# Side-chain substitutions in a nanobody against a heavy-metal-associated domain

The starting design is a 125-residue nanobody (VHH), modelled against a heavy-metal-associated domain-containing protein from Comamonadaceae.

Target sequence: MKHPLTVTGMTCGHCEKSVTRTVLRWDPQAQVHIDRAHNRVDVDTDKDITPLLALIATEGYPTTQATA

Starting nanobody: QVQLVESGGGSVQAGGSLRLSCAASGSISSIRTMGWFRQAPGKEREGVAALLIGVDITYYANSVKGRFTVSLDNAKNTVYLQMNSLKPEDTALYYCAAAKRYIGIYIRPSAFDYWGQGTQVTVSA

Structure prediction before any mutation:
Amino acid sequence: MKHPLTVTGMTCGHCEKSVTRTVLRWDPQAQVHIDRAHNRVDVDTDKDITPLLALIATEGYPTTQATA
Amino acid sequence: QVQLVESGGGSVQAGGSLRLSCAASGSISSIRTMGWFRQAPGKEREGVAALLIGVDITYYANSVKGRFTVSLDNAKNTVYLQMNSLKPEDTALYYCAAAKRYIGIYIRPSAFDYWGQGTQVTVSA
Repeated sequence: MKHPLTVTGMTCGHCEKSVTRTVLRWDPQAQVHIDRAHNRVDVDTDKDITPLLALIATEGYPTTQATA
Repeated sequence: QVQLVESGGGSVQAGGSLRLSCAASGSISSIRTMGWFRQAPGKEREGVAALLIGVDITYYANSVKGRFTVSLDNAKNTVYLQMNSLKPEDTALYYCAAAKRYIGIYIRPSAFDYWGQGTQVTVSA
């Protein structure tokens, strides 16, 4: 199931690497699409997304679930 | 809009090596994952290896870990699969695939947007 997230603070190229690794460590079967210009990360996962929001925020990227 | 062309398949004796190539052309700037799949007769297509472009992440199926290596040549837009210590069970049609998303460790065919035609690898005992 695809979950659009609003993720702020991705100010550099290596931020994409950090967010992607955080998601894939949490759910190794997930798919991730990142649009830094629009503060958007789309996460496709079968898991409850709620713990992921906190994990990404802990890495320094404030995160909320967006509407599709 | 993305074309993938595999090459490098062939026949080899067990213990041998082959290097597969996948040349990508077209609208490739949006590609985030390049992957290799294989399908043996009578079996489902399975993920073999994947490389997540720009984020230094690679994945391998357990059956090939330590023997196969995926790599990317950005200048040639070509992904390689170096296959060492080949076994008869590696015999299959090998496919290159590409996706616009970063794909996790369970490399599912349905997650990939673009596919090559396949190249045959045959490993004799």

Residues are numbered sequentially along each chain, not by an antibody scheme. Every structure and every change in binding described here is computed rather than measured.

The nanobody sits against a target helix, the loop after it and the following strand. In its CDR3, the backbones of Y102, G104 and I105 hydrogen-bond to those of target V32, A30 and P28, respectively. The Y102 side chain hydrogen-bonds to target E16 and packs against T20 and V32. Binder R101 hydrogen-bonds to target Q31, I103 rests against that same glutamine, and Y106 lies on target Q29. From CDR2, V55 leans on target K17.

Each mutant is built on the best design so far, called the working design, and compared with it.

## G104A

In silico, the G104A mutant's affinity falls far below that of the starting design. Binder G104 makes a backbone hydrogen bond with target A30, and with alanine in its place the nanobody has no reliable placement on the target. Alanine adds only a methyl group, so the likely problem is either a lack of room or a backbone shape that only glycine adopts easily.

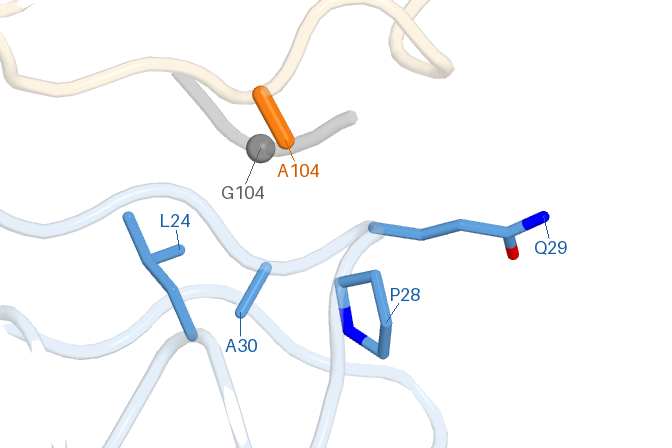
G104A near target L24, P28, Q29 and A30, with the old side chain in gray, the new one in orange and target residues in blue, as in all close-ups. These views use one predicted model apiece and draw its polar contacts as dashes; the text goes by what most predictions agree on, which may be fewer bonds.

## G104E

G104E is predicted to weaken binding to the target greatly. Glutamate brings a long, negatively charged side chain to where the binder's backbone meets target A30. Again no dependable complex emerges. Since neutral alanine also does badly, charge is probably not the main cause.

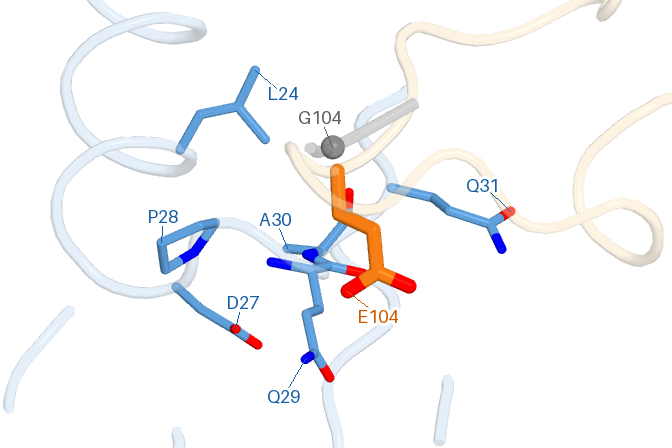
G104E, laid onto the earlier design's pose, with target L24 and D27 through Q31.

## G104K

The thing to know about G104K is that it sharply weakens the predicted interaction. Lysine offers the opposite charge, yet the binding mode that includes the bond to target A30 is once more uncertain. Small, acidic and basic replacements all fare badly, which suggests that this position needs to have no side chain. Glycine stays.

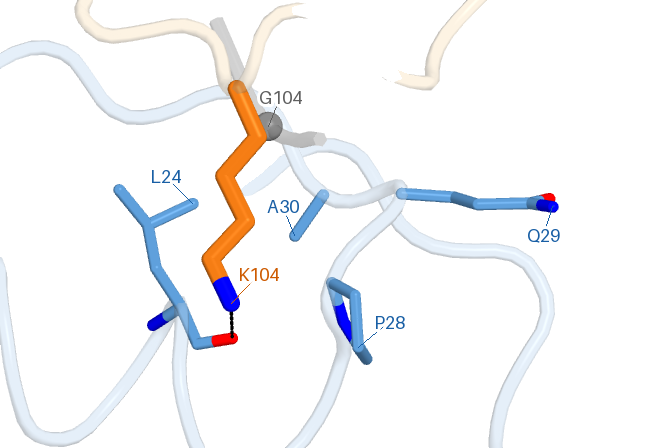
G104K beside target L24, P28, Q29 and A30.

## I103Y

The computed affinity of I103Y declines relative to the working design. Binder I103 packs against target Q31, whereas the tyrosine mutant cannot be positioned with confidence. Isoleucine is compact and branches close to the backbone, which favors an extended chain. A large ring may fit less well between two residues that pair with the target's backbone.

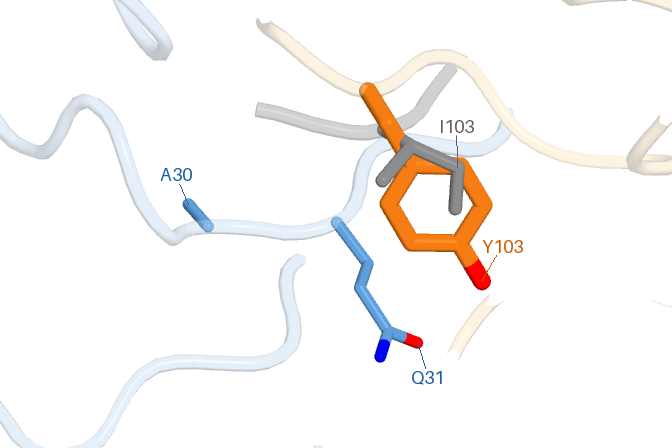
I103Y next to target A30 and Q31.

## Y102N

Y102N weakens modelled binding to the target. Binder Y102 does several jobs, reaching target E16 with a hydrogen bond, covering T20 and V32, and pairing with the V32 backbone. With asparagine, the pose becomes uncertain. Asparagine can form hydrogen bonds, but it probably lacks the length and surface to span this site.

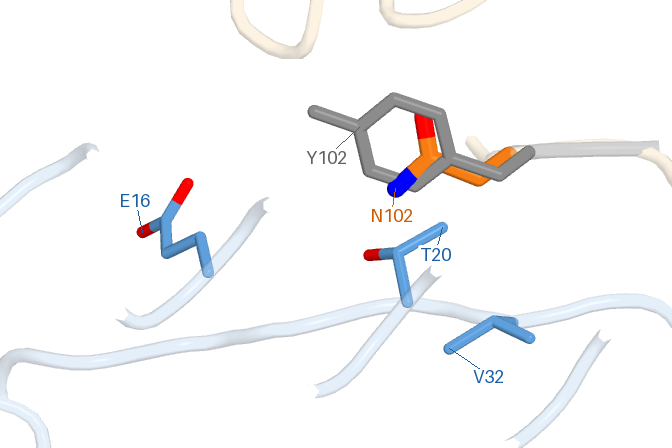
Y102N with target E16, T20 and V32.

## Y102M

What matters about Y102M is that it is expected to weaken the interaction severely. Methionine could in principle cover target T20 and V32, but it has neither a flat ring nor a hydroxyl to offer E16. This mutant also lacks a trustworthy pose, so hydrophobic bulk alone appears insufficient. The starting design remains the working design.

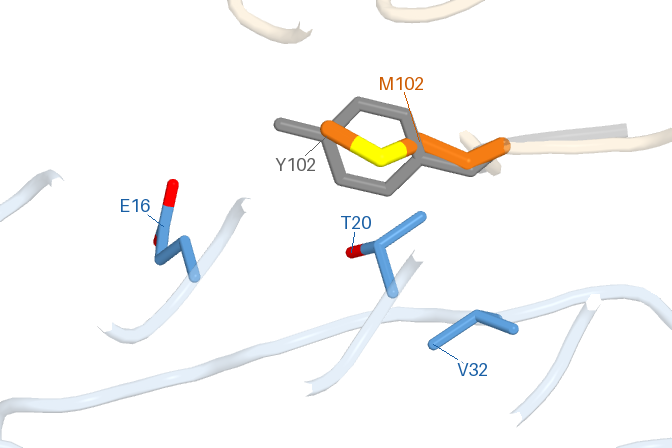
Y102M with target E16, T20 and V32.

## R101K

In silico, R101K improves affinity by a wide margin. Binder R101 hydrogen-bonds to target Q31. Lysine keeps a hydrogen bond to that residue and also packs against both Q31 and H33 on the target strand. Both side chains are positive, so the gain plausibly comes from shape: lysine's slimmer tip may let it lie closer along the strand than arginine's broad guanidinium group allows. R101K enters the working design.

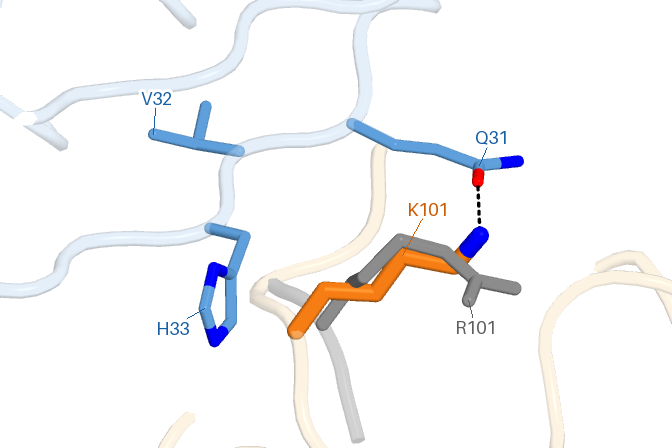
R101K alongside target Q31, V32 and H33.

## L52A

L52A is predicted to weaken binding substantially. Binder L52, in CDR2, only grazes target L24 on the helix, and alanine makes no lasting contact with the target. So small a contact does not readily explain so large a loss. Leucine may also support the neighboring binder loops, though that is an inference. L52 is retained.

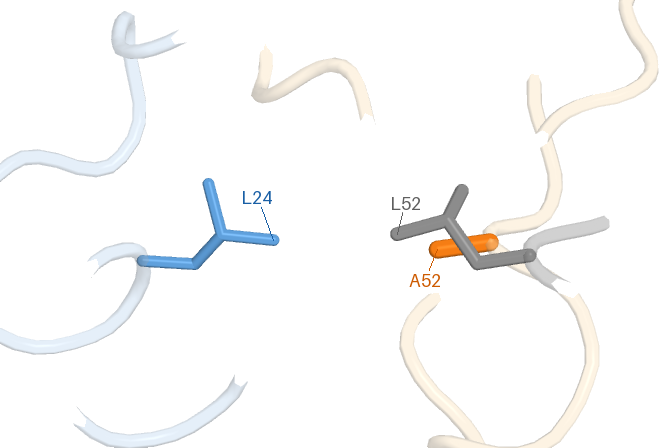
L52A and target L24.

## A111Y

The point to note about A111Y is that it leaves the predicted interaction about where it was. Binder A111, in CDR3, just brushes target Q31, and tyrosine packs against it properly. That glutamine is already engaged by binder K101, so further coverage may have little to add. The substitution is not carried forward.

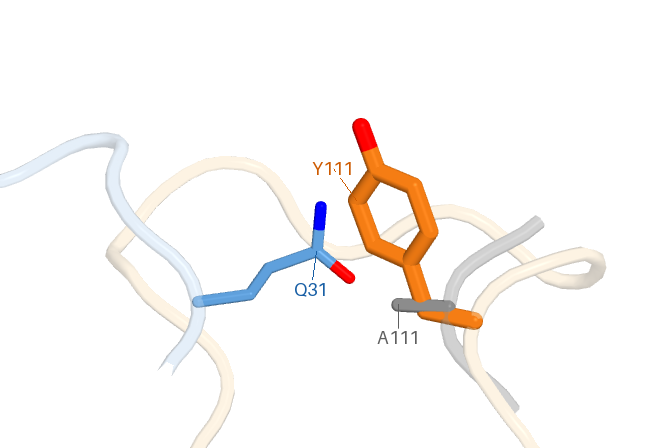
A111Y and target Q31.

## G54I

The modelled affinity of G54I improves on the working design. Binder G54, in CDR2, lightly touches target K17, while isoleucine lightly touches both E16 and K17. Elsewhere, binder Y102 gains packing against target E16, and the backbone of binder D56 loses a hydrogen bond to target R21.

The new side chain's own contacts are slight, so the benefit may be indirect. Replacing glycine restricts a loop's flexibility and could change how it settles against the helix. The working design becomes G54I/R101K.

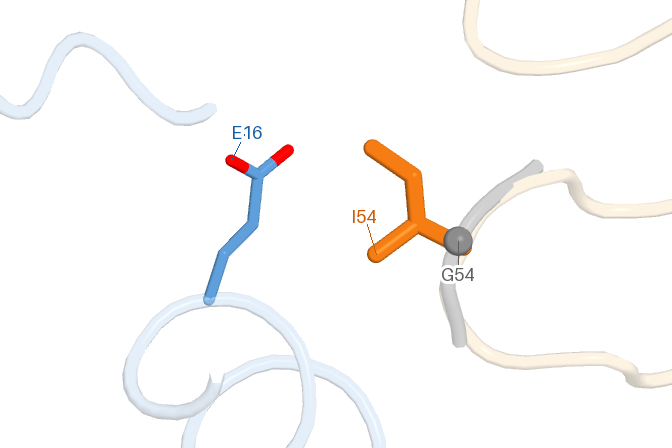
G54I near target E16.

## Y106R

Y106R strengthens computed binding to the target. Although binder Y106 lies on target Q29 in the starting design, it has no persistent target contact in the working design. Arginine both packs against Q29 and hydrogen-bonds to it. A long, flexible hydrogen-bond donor seems better suited than a rigid ring to this polar loop residue. The working design is now G54I/R101K/Y106R.

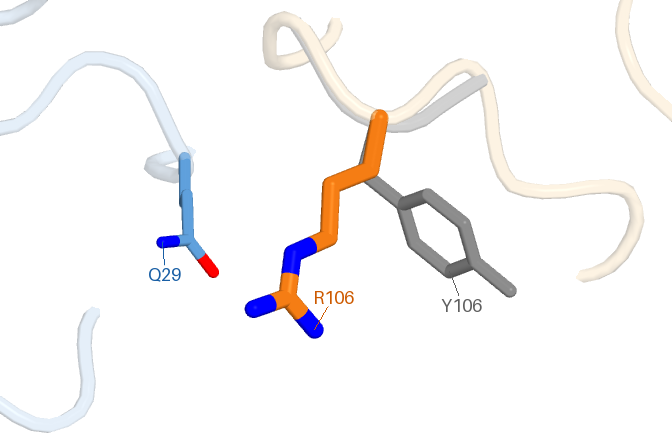
Y106R and target Q29.

## A111S

The lesson of A111S is that it leaves the modelled interaction essentially unchanged. Serine turns alanine's faint contact with target Q31 into a hydrogen bond. A surface hydrogen bond often just replaces one made with water, which could explain the lack of gain. With neither tyrosine nor serine making a clear difference, binder A111 stays.

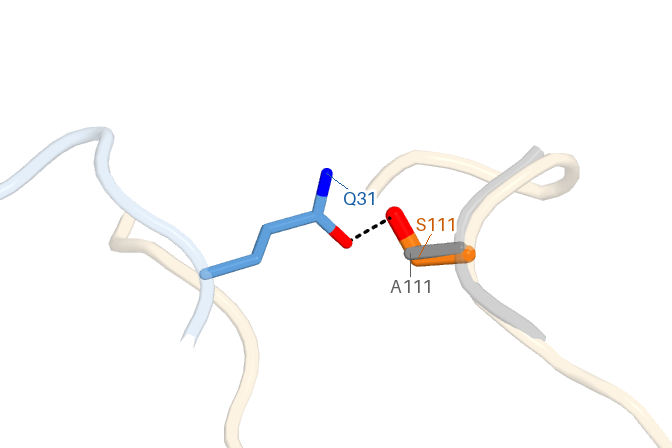
A111S and target Q31.

## Y102H

In silico, the Y102H mutant's affinity drops steeply relative to the working design. Histidine keeps the hydrogen bond to target E16, the packing on T20 and V32, and the backbone pairing with V32. It even adds a hydrogen bond to T20. It loses tyrosine's packing against E16, which binder R32 in CDR1 now packs against.

These modest changes do not account well for the size of the drop. Taken with the asparagine and methionine results, they suggest that the site favors tyrosine's particular combination of a broad ring and a far-reaching hydroxyl. Y102 is kept.

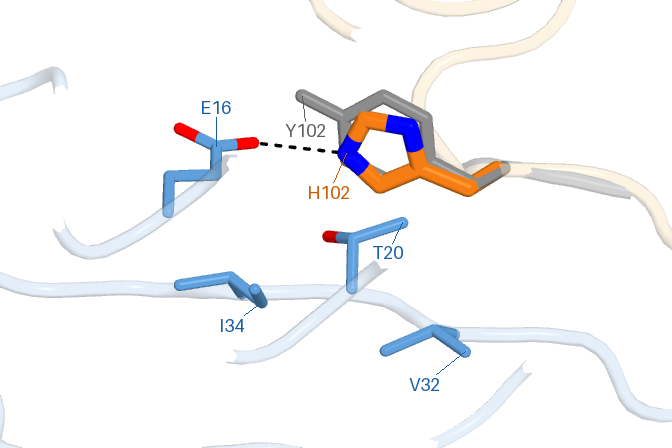
Y102H among target E16, T20, V32 and I34.

## I28T

I28T leaves predicted binding to the target roughly unchanged. Binder position 28 lies in CDR1, and neither isoleucine nor threonine makes a sustained contact with the target. Both branch near the backbone, so threonine probably preserves the local shape while making it more polar. The working design keeps isoleucine.

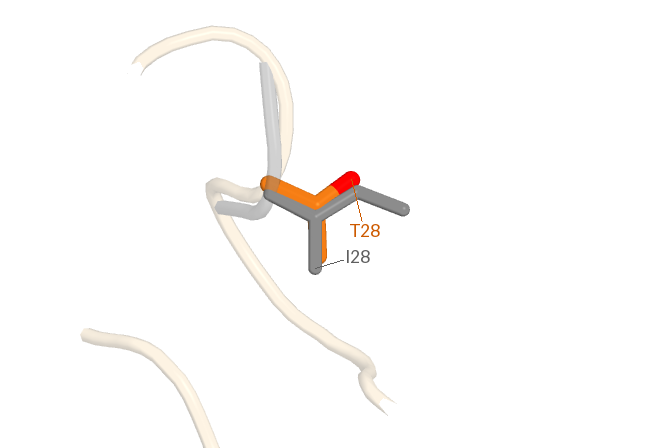
I28T, with no target residue close enough to be drawn.

## R106K

The thing to know about R106K is that the expected interaction stays about as strong. Lysine keeps arginine's packing against target Q29 but loses the hydrogen bond. This refines the reading of Y106R: the hydrogen bond appears dispensable, and what the two long, basic side chains share is probably more important. Binder R106 remains in place.

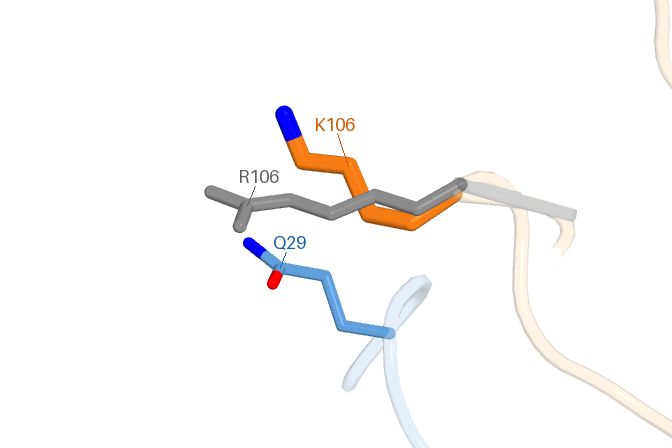
R106K and target Q29.

## V55Q

The computed affinity of V55Q falls well below that of the working design. Binder V55 packs against target K17 and T20, and its backbone hydrogen-bonds to target R21. Glutamine keeps the packing but loses that bond. A side-chain substitution can thus disturb a backbone contact, perhaps here because compact, branched valine holds CDR2 in a position that the longer, polar glutamine does not. Valine stays.

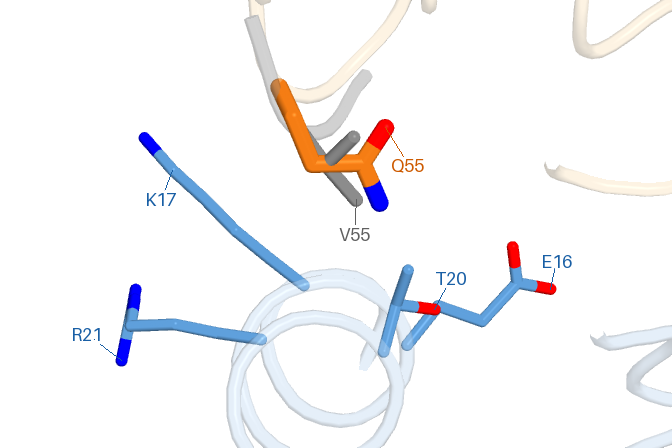
V55Q facing target E16, K17, T20 and R21.

## The resulting design

The best design overall is G54I/R101K/Y106R. It is predicted to bind far better than the starting nanobody, and its interface is modelled with confidence.

Final nanobody: QVQLVESGGGSVQAGGSLRLSCAASGSISSIRTMGWFRQAPGKEREGVAALLIIVDITYYANSVKGRFTVSLDNAKNTVYLQMNSLKPEDTALYYCAAAKKYIGIRIRPSAFDYWGQGTQVTVSA

CDR3 retains its three backbone pairings with the target, and binder I105 also packs against target P28 and Q29. On the helix, binder R32 forms a salt bridge with target E16.

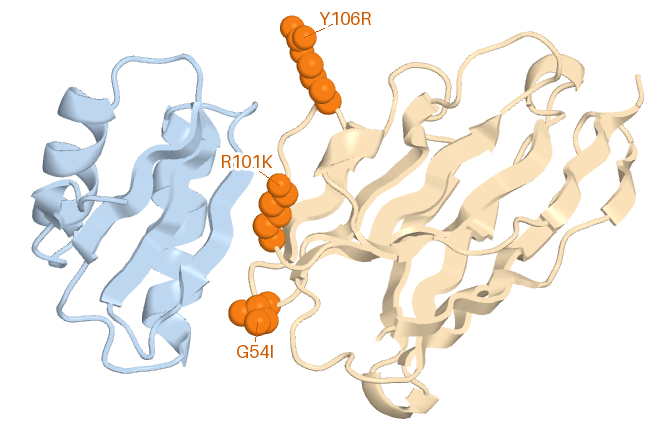
The whole final complex, with the target in pale blue, the binder in pale orange and the side chains that differ from the start as orange spheres.

## What this target wants from a binder

The predictions favor a CDR3 that pairs its backbone with target P28, A30 and V32. Within it, they favor glycine at binder position 104, compact isoleucine over tyrosine at 103, and tyrosine at 102 to span target E16, T20 and V32. On either side, they favor long, basic side chains: lysine rather than arginine at 101, against target Q31 and H33, and either one at 106, against target Q29.

Facing the target helix, the models prefer aliphatic residues in the binder's CDR2: leucine at 52, isoleucine at 54 and valine at 55, whose backbone bonds to target R21.

They argue against adding a side chain at binder position 104, replacing Y102, trimming L52 or putting glutamine at 55. The substitutions tried at binder positions 28 and 111 offer no clear predicted gain, even when they add a contact.